# Designing a minibinder for a sensory transduction regulator

The target is a sensory transduction regulator from Cellulomonas marina, or possibly one domain of it. Its site combines an exposed strand, a neighboring helix and several loops.

Target sequence: MARISTVSAEDVARSSDAVARSFVEESPAGWVSAELVYLELGKTGEMRAFTTGPDGRTVRVKMPMSTVDAFDSLRAAMFRPGEGAWFTATCRISAERRVSFNFDFDSEPAFSSEISLGHVLEEMQTYPRDDAHTPVWLADRLVAAREWEQRV

Starting 92-residue binder: MSEERAPRRAEVYTELDEDYVELEVRRTGSDGSVAYFALSAPLDVDDEEDARLLAAAMGPYDGTPEERRELRELARRLAEKYGTPLEIEEEE

Backbone model:
Amino acid sequence: MARISTVSAEDVARSSDAVARSFVEESPAGWVSAELVYLELGKTGEMRAFTTGPDGRTVRVKMPMSTVDAFDSLRAAMFRPGEGAWFTATCRISAERRVSFNFDFDSEPAFSSEISLGHVLEEMQTYPRDDAHTPVWLADRLVAAREWEQRV
Amino acid sequence: MSEERAPRRAEVYTELDEDYVELEVRRTGSDGSVAYFALSAPLDVDDEEDARLLAAAMGPYDGTPEERRELRELARRLAEKYGTPLEIEEEE
Repeated sequence: MARISTVSAEDVARSSDAVARSFVEESPAGWVSAELVYLELGKTGEMRAFTTGPDGRTVRVKMPMSTVDAFDSLRAAMFRPGEGAWFTATCRISAERRVSFNFDFDSEPAFSSEISLGHVLEEMQTYPRDDAHTPVWLADRLVAAREWEQRV
Repeated sequence: MSEERAPRRAEVYTELDEDYVELEVRRTGSDGSVAYFALSAPLDVDDEEDARLLAAAMGPYDGTPEERRELRELARRLAEKYGTPLEIEEEE
């Protein structure tokens, strides 16, 4: 059963609005569409932002800090005990003010760098998942991480 | 549980301007089931009930019959509140 508290639901709504709105307000003007990708696992994160101009040329741009903060808040607000938080969010914005979000709760996030076993432990401490909601790649990493922790 | 379970995913399409004017939701559960609904309404992110629909549309979804009923009921209440059509489709 998916239950969300009144406070949590308001935080999800406000944070999702803040992601798109902050990017529109704080990014350089002149684009017709944008794609924002946010990855998080434990205390490590990766953000990518791209804008496409009227000529169809796509460039990578810096994600504003306010947008990064909004994604982080959104992830915290969307967490449900036992079910975890999403690892990957994609926000697409068009010049017609159409916005889409895609959240992936279970696929291994496509970080550009190797993720440490310590970050895997941090994720499960902050956003715990029960067994039914722990994908195989994560379960395997947790076994390795706990073995690594015991050596210390 | 099968090690080949589908990733839980949520897709939400809205308009940015002054509120979420159109909402189209596609949820994928871990068993691969898809829940879909579309609602054209002036949702207000500061309204408690509207925020609850948005949060449910974005949240994790296992695809249980109970989750499907709850999501459908919330969408129906909002369609009635705003007097707008509601489209619902589901795949098993």

All structures and binding effects here are computed, not measured, and may be mistaken.

The binder's first strand pairs with target residues Arg97 to Phe105, while its first helix lies against the target's helix. Every substitution is in the binder, and each mutant is built from and compared with the incumbent, the best design so far.

## The paired strand and its surroundings

Problem. What do A6V, R8Y, T14N and V45K do together?

Solution. The mutant is expected to be a far weaker binder, and no reliable pose emerges. In the incumbent, Arg8 forms salt bridges with target Glu83 and Asp106 and rests against Phe105 and His133. Losing it is a plausible cause, though four substitutions share the blame.

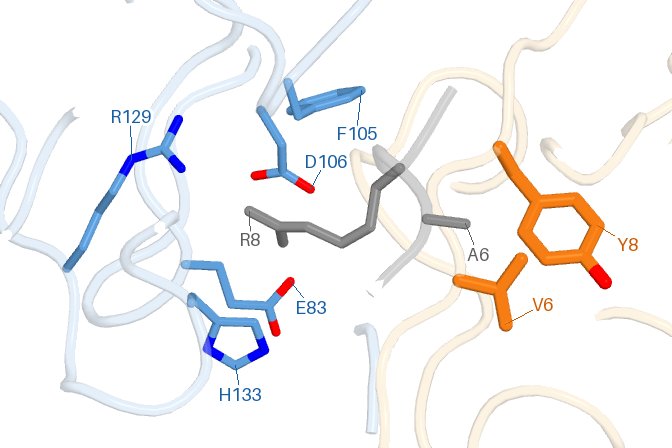
R8Y and A6V laid onto the earlier pose near target Glu83, Phe105 and Asp106, with old side chains gray, new ones orange and target residues blue. The close-ups each come from a single predicted structure, whose polar contacts are dashed; only those that persist from model to model count as bonds in the text.

Problem. How does the strand take A10S and T14Q?

Solution. The pair is predicted to stabilize the complex and becomes the incumbent. Both positions keep their backbone hydrogen bonds, to target Phe103 and Val99 respectively, while binder Glu22 loses its salt bridge with target Arg98. The contacts do not explain the gain.

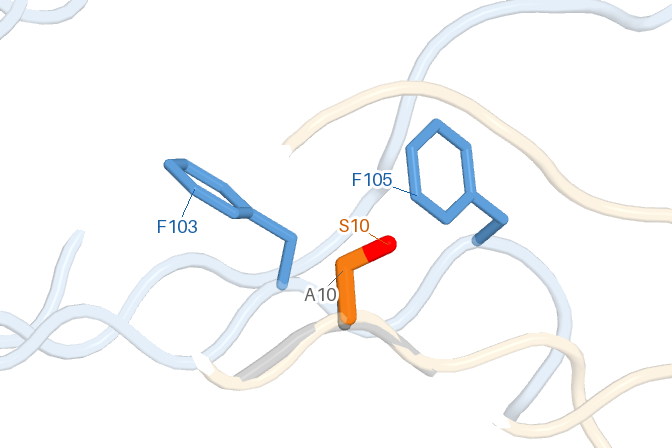
A10S beside target Phe103 and Phe105.

Problem. What follows from Y13T?

Solution. This mutant is predicted to bind more tightly and is carried forward. Like tyrosine, Thr13 lies against target Arg98 and Ser100, but it adds a hydrogen bond to Ser100. That bond, and threonine's preference for strands, probably account for the gain.

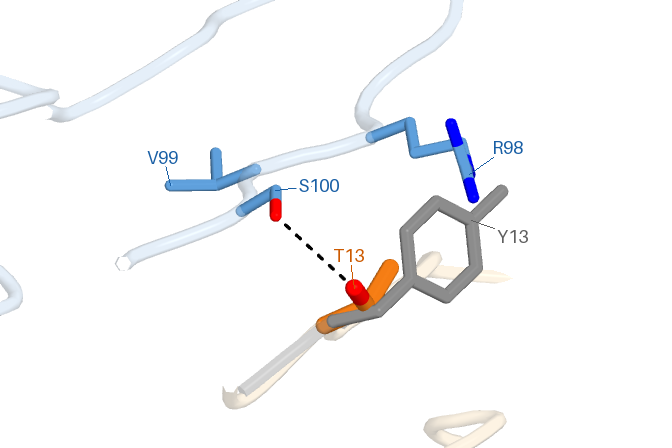
Y13T with target Arg98, Val99 and Ser100.

Problem. What is the effect of E15S, V21P and R52E?

Solution. The combination is predicted to be advantageous and is kept. Ser15 gives up a salt bridge with target Arg98, Glu52 only grazes target Ala9 where arginine packed, and Pro21 makes no lasting contact. Binder Val45 newly reaches target Asp17, but no single cause stands out.

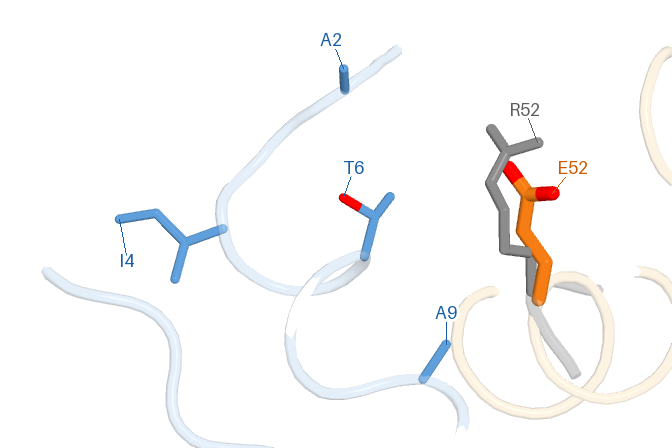
R52E near target Ala2, Ile4, Thr6 and Ala9.

Problem. How do R8I, Q14N, L16N and E70Y fare?

Solution. They are predicted to destabilize the complex severely. Ile8 keeps the backbone bonds but loses both salt bridges, and Asn16 loses the backbone pairing with target Arg97, so both ends of the strand give up contacts. Asn14 stays paired, and Tyr70's new contact with target Met1 and Ala2 does not rescue the mutant.

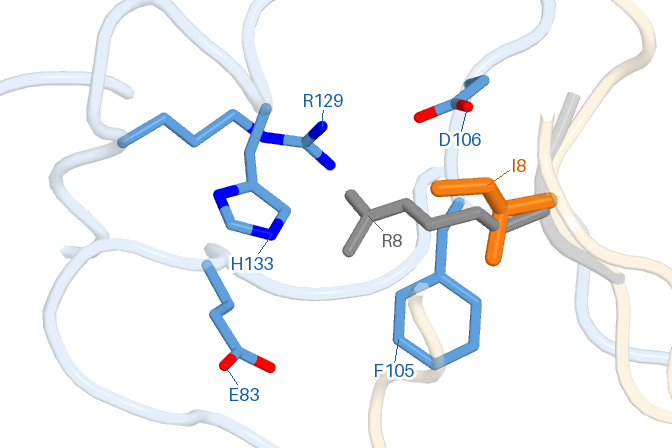
R8I with target Glu83, Phe105, Asp106, Arg129 and His133.

Problem. What happens with S10L alone?

Solution. A weaker binder is expected, so Ser10 stays. Leucine keeps the backbone bond and adds packing against target Phe103. Extra contact need not mean better fit: the larger side chain may crowd this spot.

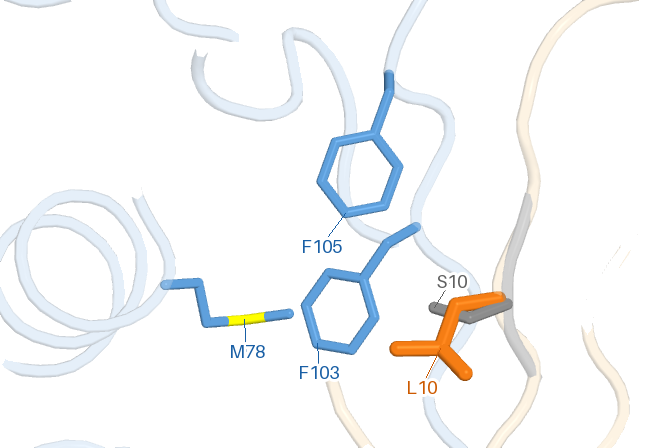
S10L among target Met78, Phe103 and Phe105.

## The loops flanking the binder's first helix

Problem. What comes of S30A, D44S and V45P?

Solution. The set is predicted to be tolerated, with no gain, and is not adopted. Positions 30 and 44 have no stable contact with the target. Pro45 covers target Ala13 and Asp17 as valine does, suggesting that either compact nonpolar residue serves.

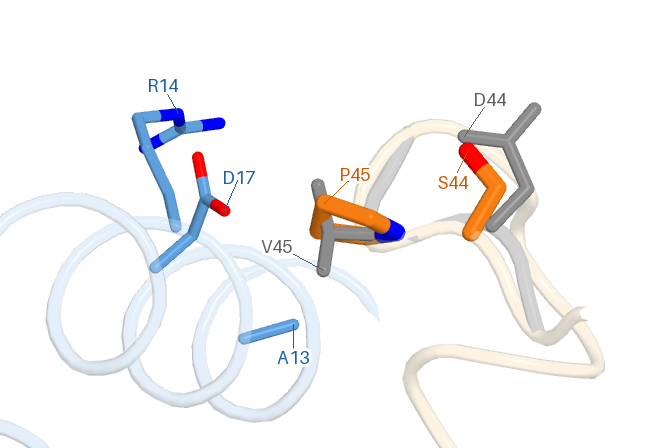
V45P and D44S near target Ala13, Arg14 and Asp17.

Problem. How does the complex respond to V45E, E52Q, M58L and P60I?

Solution. The mutant is predicted to bind much more weakly. Glu45 puts a negative charge beside target Asp17. Leu58 trades methionine's contacts with target Ser16 and Phe101 for Val12, and Ile60 loses proline's packing on target Arg80 and Glu83, despite a new backbone bond to Arg80. Binder Arg8 also loses its bridge to Glu83. Any of these could contribute, while Gln52 remains peripheral.

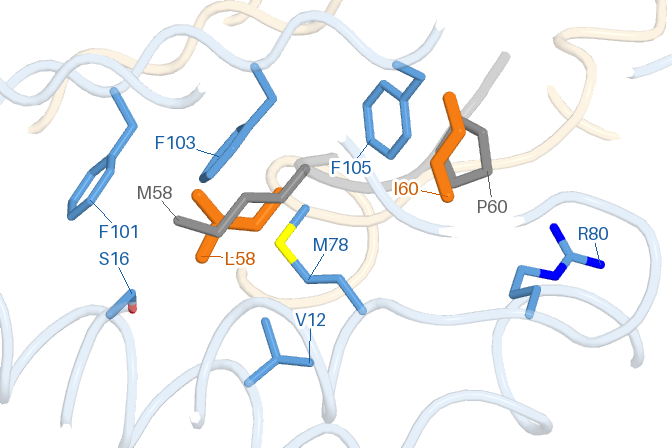
M58L and P60I with target Val12, Ser16, Met78, Arg80, Phe103 and Phe105.

## The strand from end to end

Problem. Does L16K change anything?

Solution. Predicted binding is essentially unchanged, and Leu16 remains. Lysine loses the packing on target Arg97 but keeps the backbone bond, which suggests that this leucine side chain contributes little.

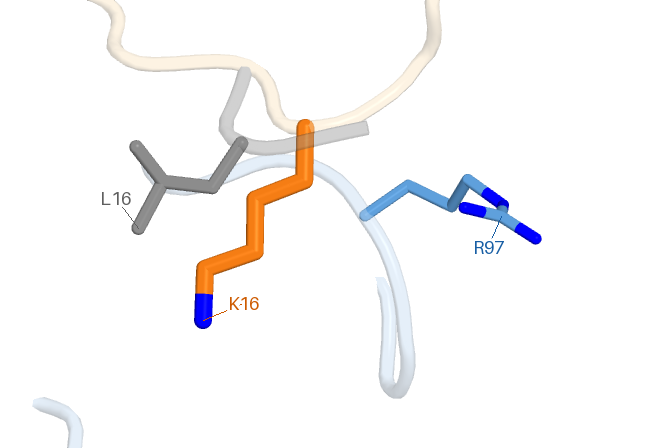
L16K beside target Arg97.

Problem. What does R8M do by itself?

Solution. It is predicted to be highly damaging. Methionine preserves the backbone bonds and the packing on target Phe105 and Asp106, but loses the salt bridges to Glu83 and Asp106 and the contact with His133. This isolates Arg8: a long side chain is apparently not enough without the charged, hydrogen-bonding tip.

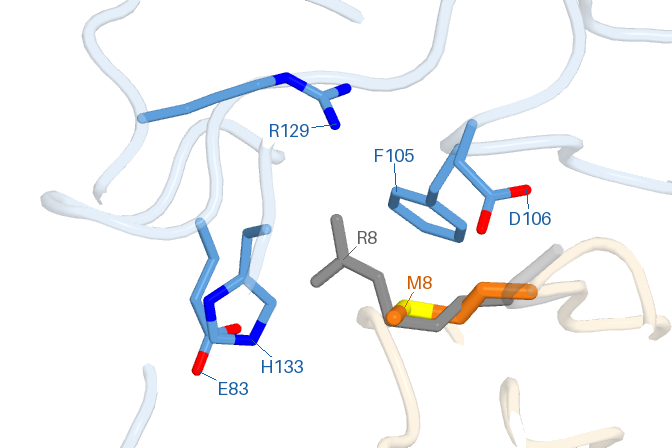
R8M with target Glu83, Phe105, Asp106 and His133.

Problem. What is the result of S10M, T13Y, D17Y and E70A?

Solution. This is expected to be a much weaker binder. Met10 presses on target Phe103 and Phe105, and Tyr13 gives up the hydrogen bond to target Ser100, echoing the earlier single substitutions at these positions. Tyr17 gains packing on target Arg97 and Ala70 stays marginal, but the individual effects cannot be separated.

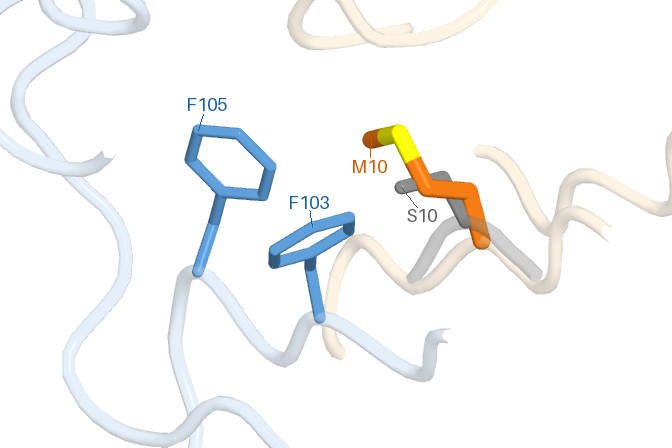
S10M against target Phe103 and Phe105.

Problem. Where do E4Q, S10Y, L16M and E52L lead?

Solution. Together they are predicted to destabilize the complex greatly. Tyr10 brings a ring against target Phe103 and Phe105, and binder Arg8 loses its bridge to target Glu83. Met16 keeps leucine's contacts, and Gln4 and Leu52 only brush the target, so bulk at position 10 is the likeliest cause.

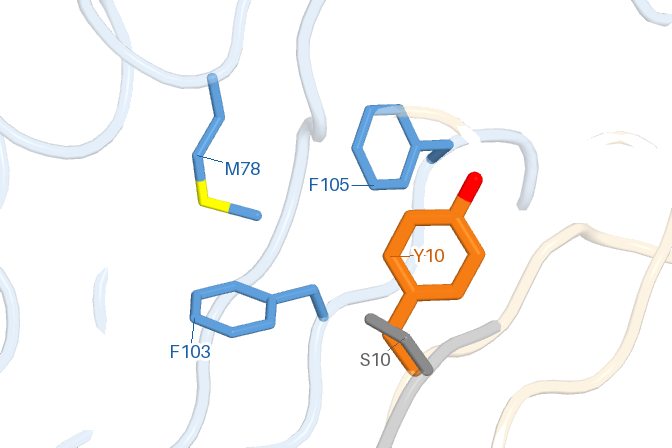
S10Y with target Met78, Phe103 and Phe105.

Problem. How do R9S, E48P and Y61F affect binding?

Solution. The mutant is predicted to bind about as tightly as the incumbent and is set aside. Ser9 loses arginine's salt bridge with target Asp104 and hydrogen bond to Ser107, while the other two positions make little or no contact. Unlike its neighbor Arg8, binder Arg9 seems dispensable.

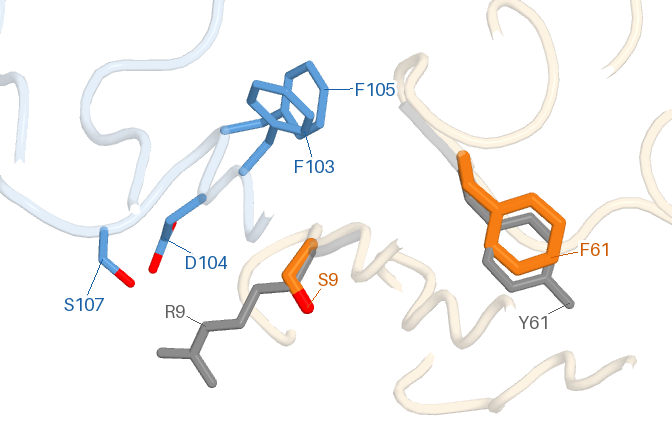
R9S and Y61F, shown with target Phe103, Asp104, Phe105 and Ser107.

Problem. What about S10A, T13R, Q14S and D31N?

Solution. These are predicted to be tolerated without benefit, so the incumbent stands. Ala10 touches target Phe103 yet remains small, Ser14 keeps the backbone pairing, and Asn31 makes no regular contact. Arg13 loses the bond to target Ser100, a loss perhaps offset by binder Leu16's new packing on target Ala20 and Arg21.

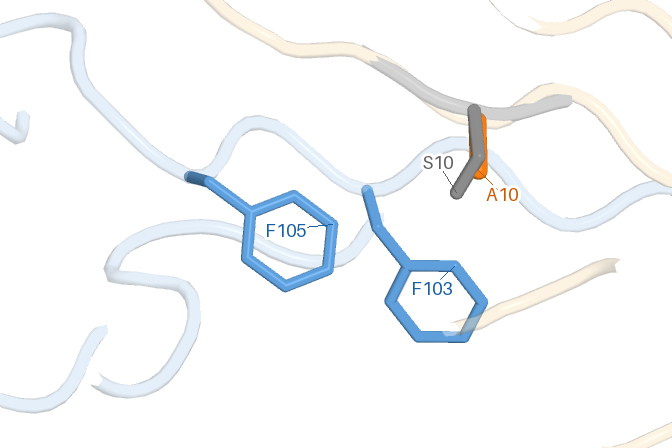
S10A beside target Phe103 and Phe105.

Problem. What do A6V, R9S, E18P and E80A yield?

Solution. The mutant is expected to be a stronger binder and becomes the incumbent. Ser9 again gives up the links to target Asp104 and Ser107, and Val6, Pro18 and Ala80 have no persistent target contacts. The interface offers no explanation, although proline might stiffen the loop after the strand.

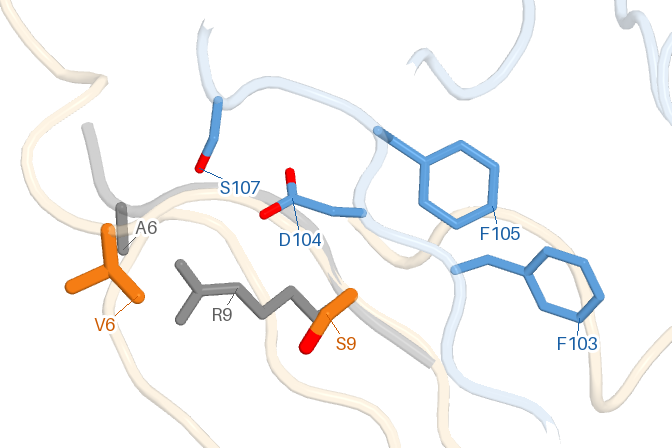
R9S and A6V, shown with target Phe103, Asp104, Phe105 and Ser107.

## Where the binder's helix meets its strand

Problem. What happens with V12A, L16I, A55V and G59E?

Solution. The set is predicted to be very damaging, although Glu59 gains a salt bridge with target Arg80. Ala12 and Ile16 keep their backbone bonds, and Val55 still meets target Ala9 and Val12. The contacts reveal little; added bulk at 55, lost bulk at 12 or lost glycine flexibility at 59 could each disturb the fit.

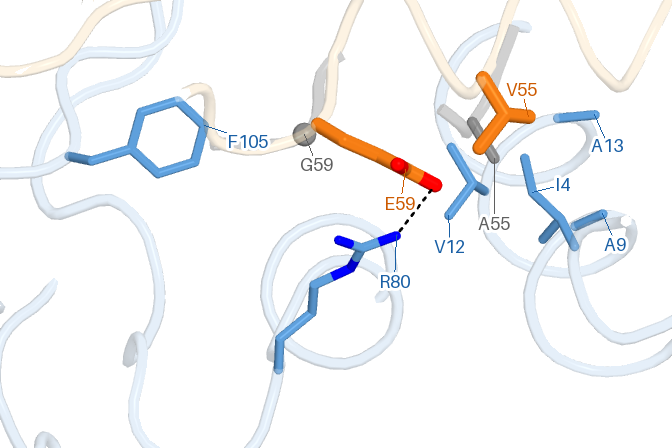
A55V and G59E with target Ala9, Val12, Arg80 and Phe105.

Problem. How do S10R and G59L compare with the incumbent?

Solution. The pair is predicted to bind far more weakly. Arg10 packs on target Phe103 and Phe105, while Leu59 meets target Ile4 and Val7 instead of lying near Met78, Arg80 and Phe105. Both put large side chains in place of small ones, and either may be responsible.

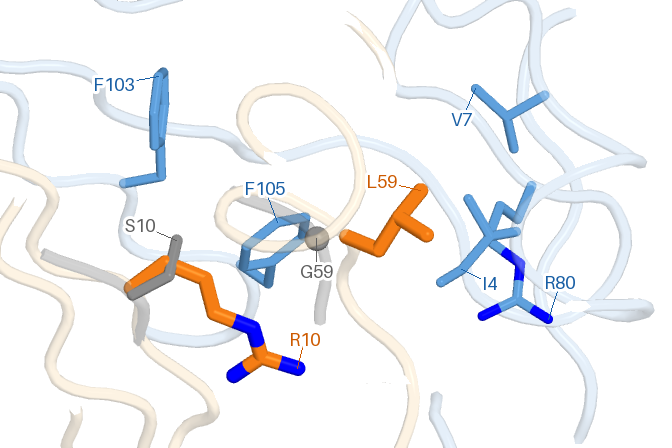
S10R and G59L with target Ile4, Val7, Arg80, Phe103 and Phe105.

## The whole interface

The best design carries A6V, R9S, A10S, Y13T, T14Q, E15S, E18P, V21P, R52E and E80A. It is predicted to bind far more tightly than the starting design, with a confidently modelled interface.

Its sequence: MSEERVPRSSEVTQSLDPDYPELEVRRTGSDGSVAYFALSAPLDVDDEEDAELLAAAMGPYDGTPEERRELRELARRLAAKYGTPLEIEEEE

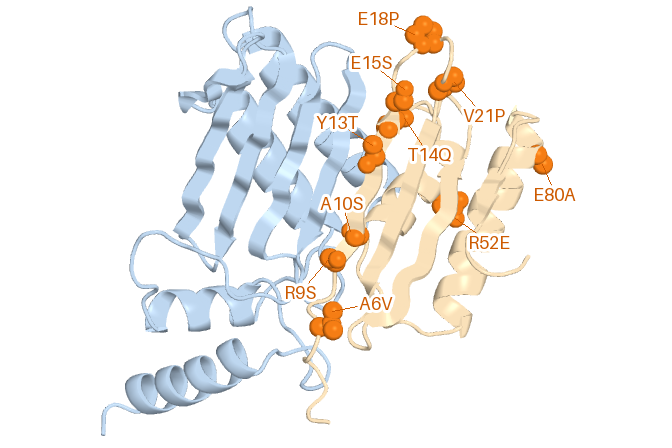
The final complex, with the target pale blue, the binder pale orange and side chains that differ from the start as orange spheres.

The predictions favor a binder strand whose positions 8, 10, 12, 14 and 16 pair through the backbone with target Phe105, Phe103, Phe101, Val99 and Arg97. They favor arginine at 8 to bridge target Glu83 and Asp106, serine or alanine at 10, and threonine at 13 to hydrogen-bond with target Ser100. Side chains at 9, 14 and 16 appear more flexible.

Beyond the strand, the favored design sets compact nonpolar residues at 45, 51 and 55 against the target's helix, with Asp46 bridging target Arg14. It keeps Met58 against target Ser16 and Phe103, followed by Gly59 and Pro60, though these three were only changed alongside other substitutions.

The predictions argue most clearly against losing the charge at 8 or adding bulk at 10, and more tentatively against a charge at 45 or a large residue at 59.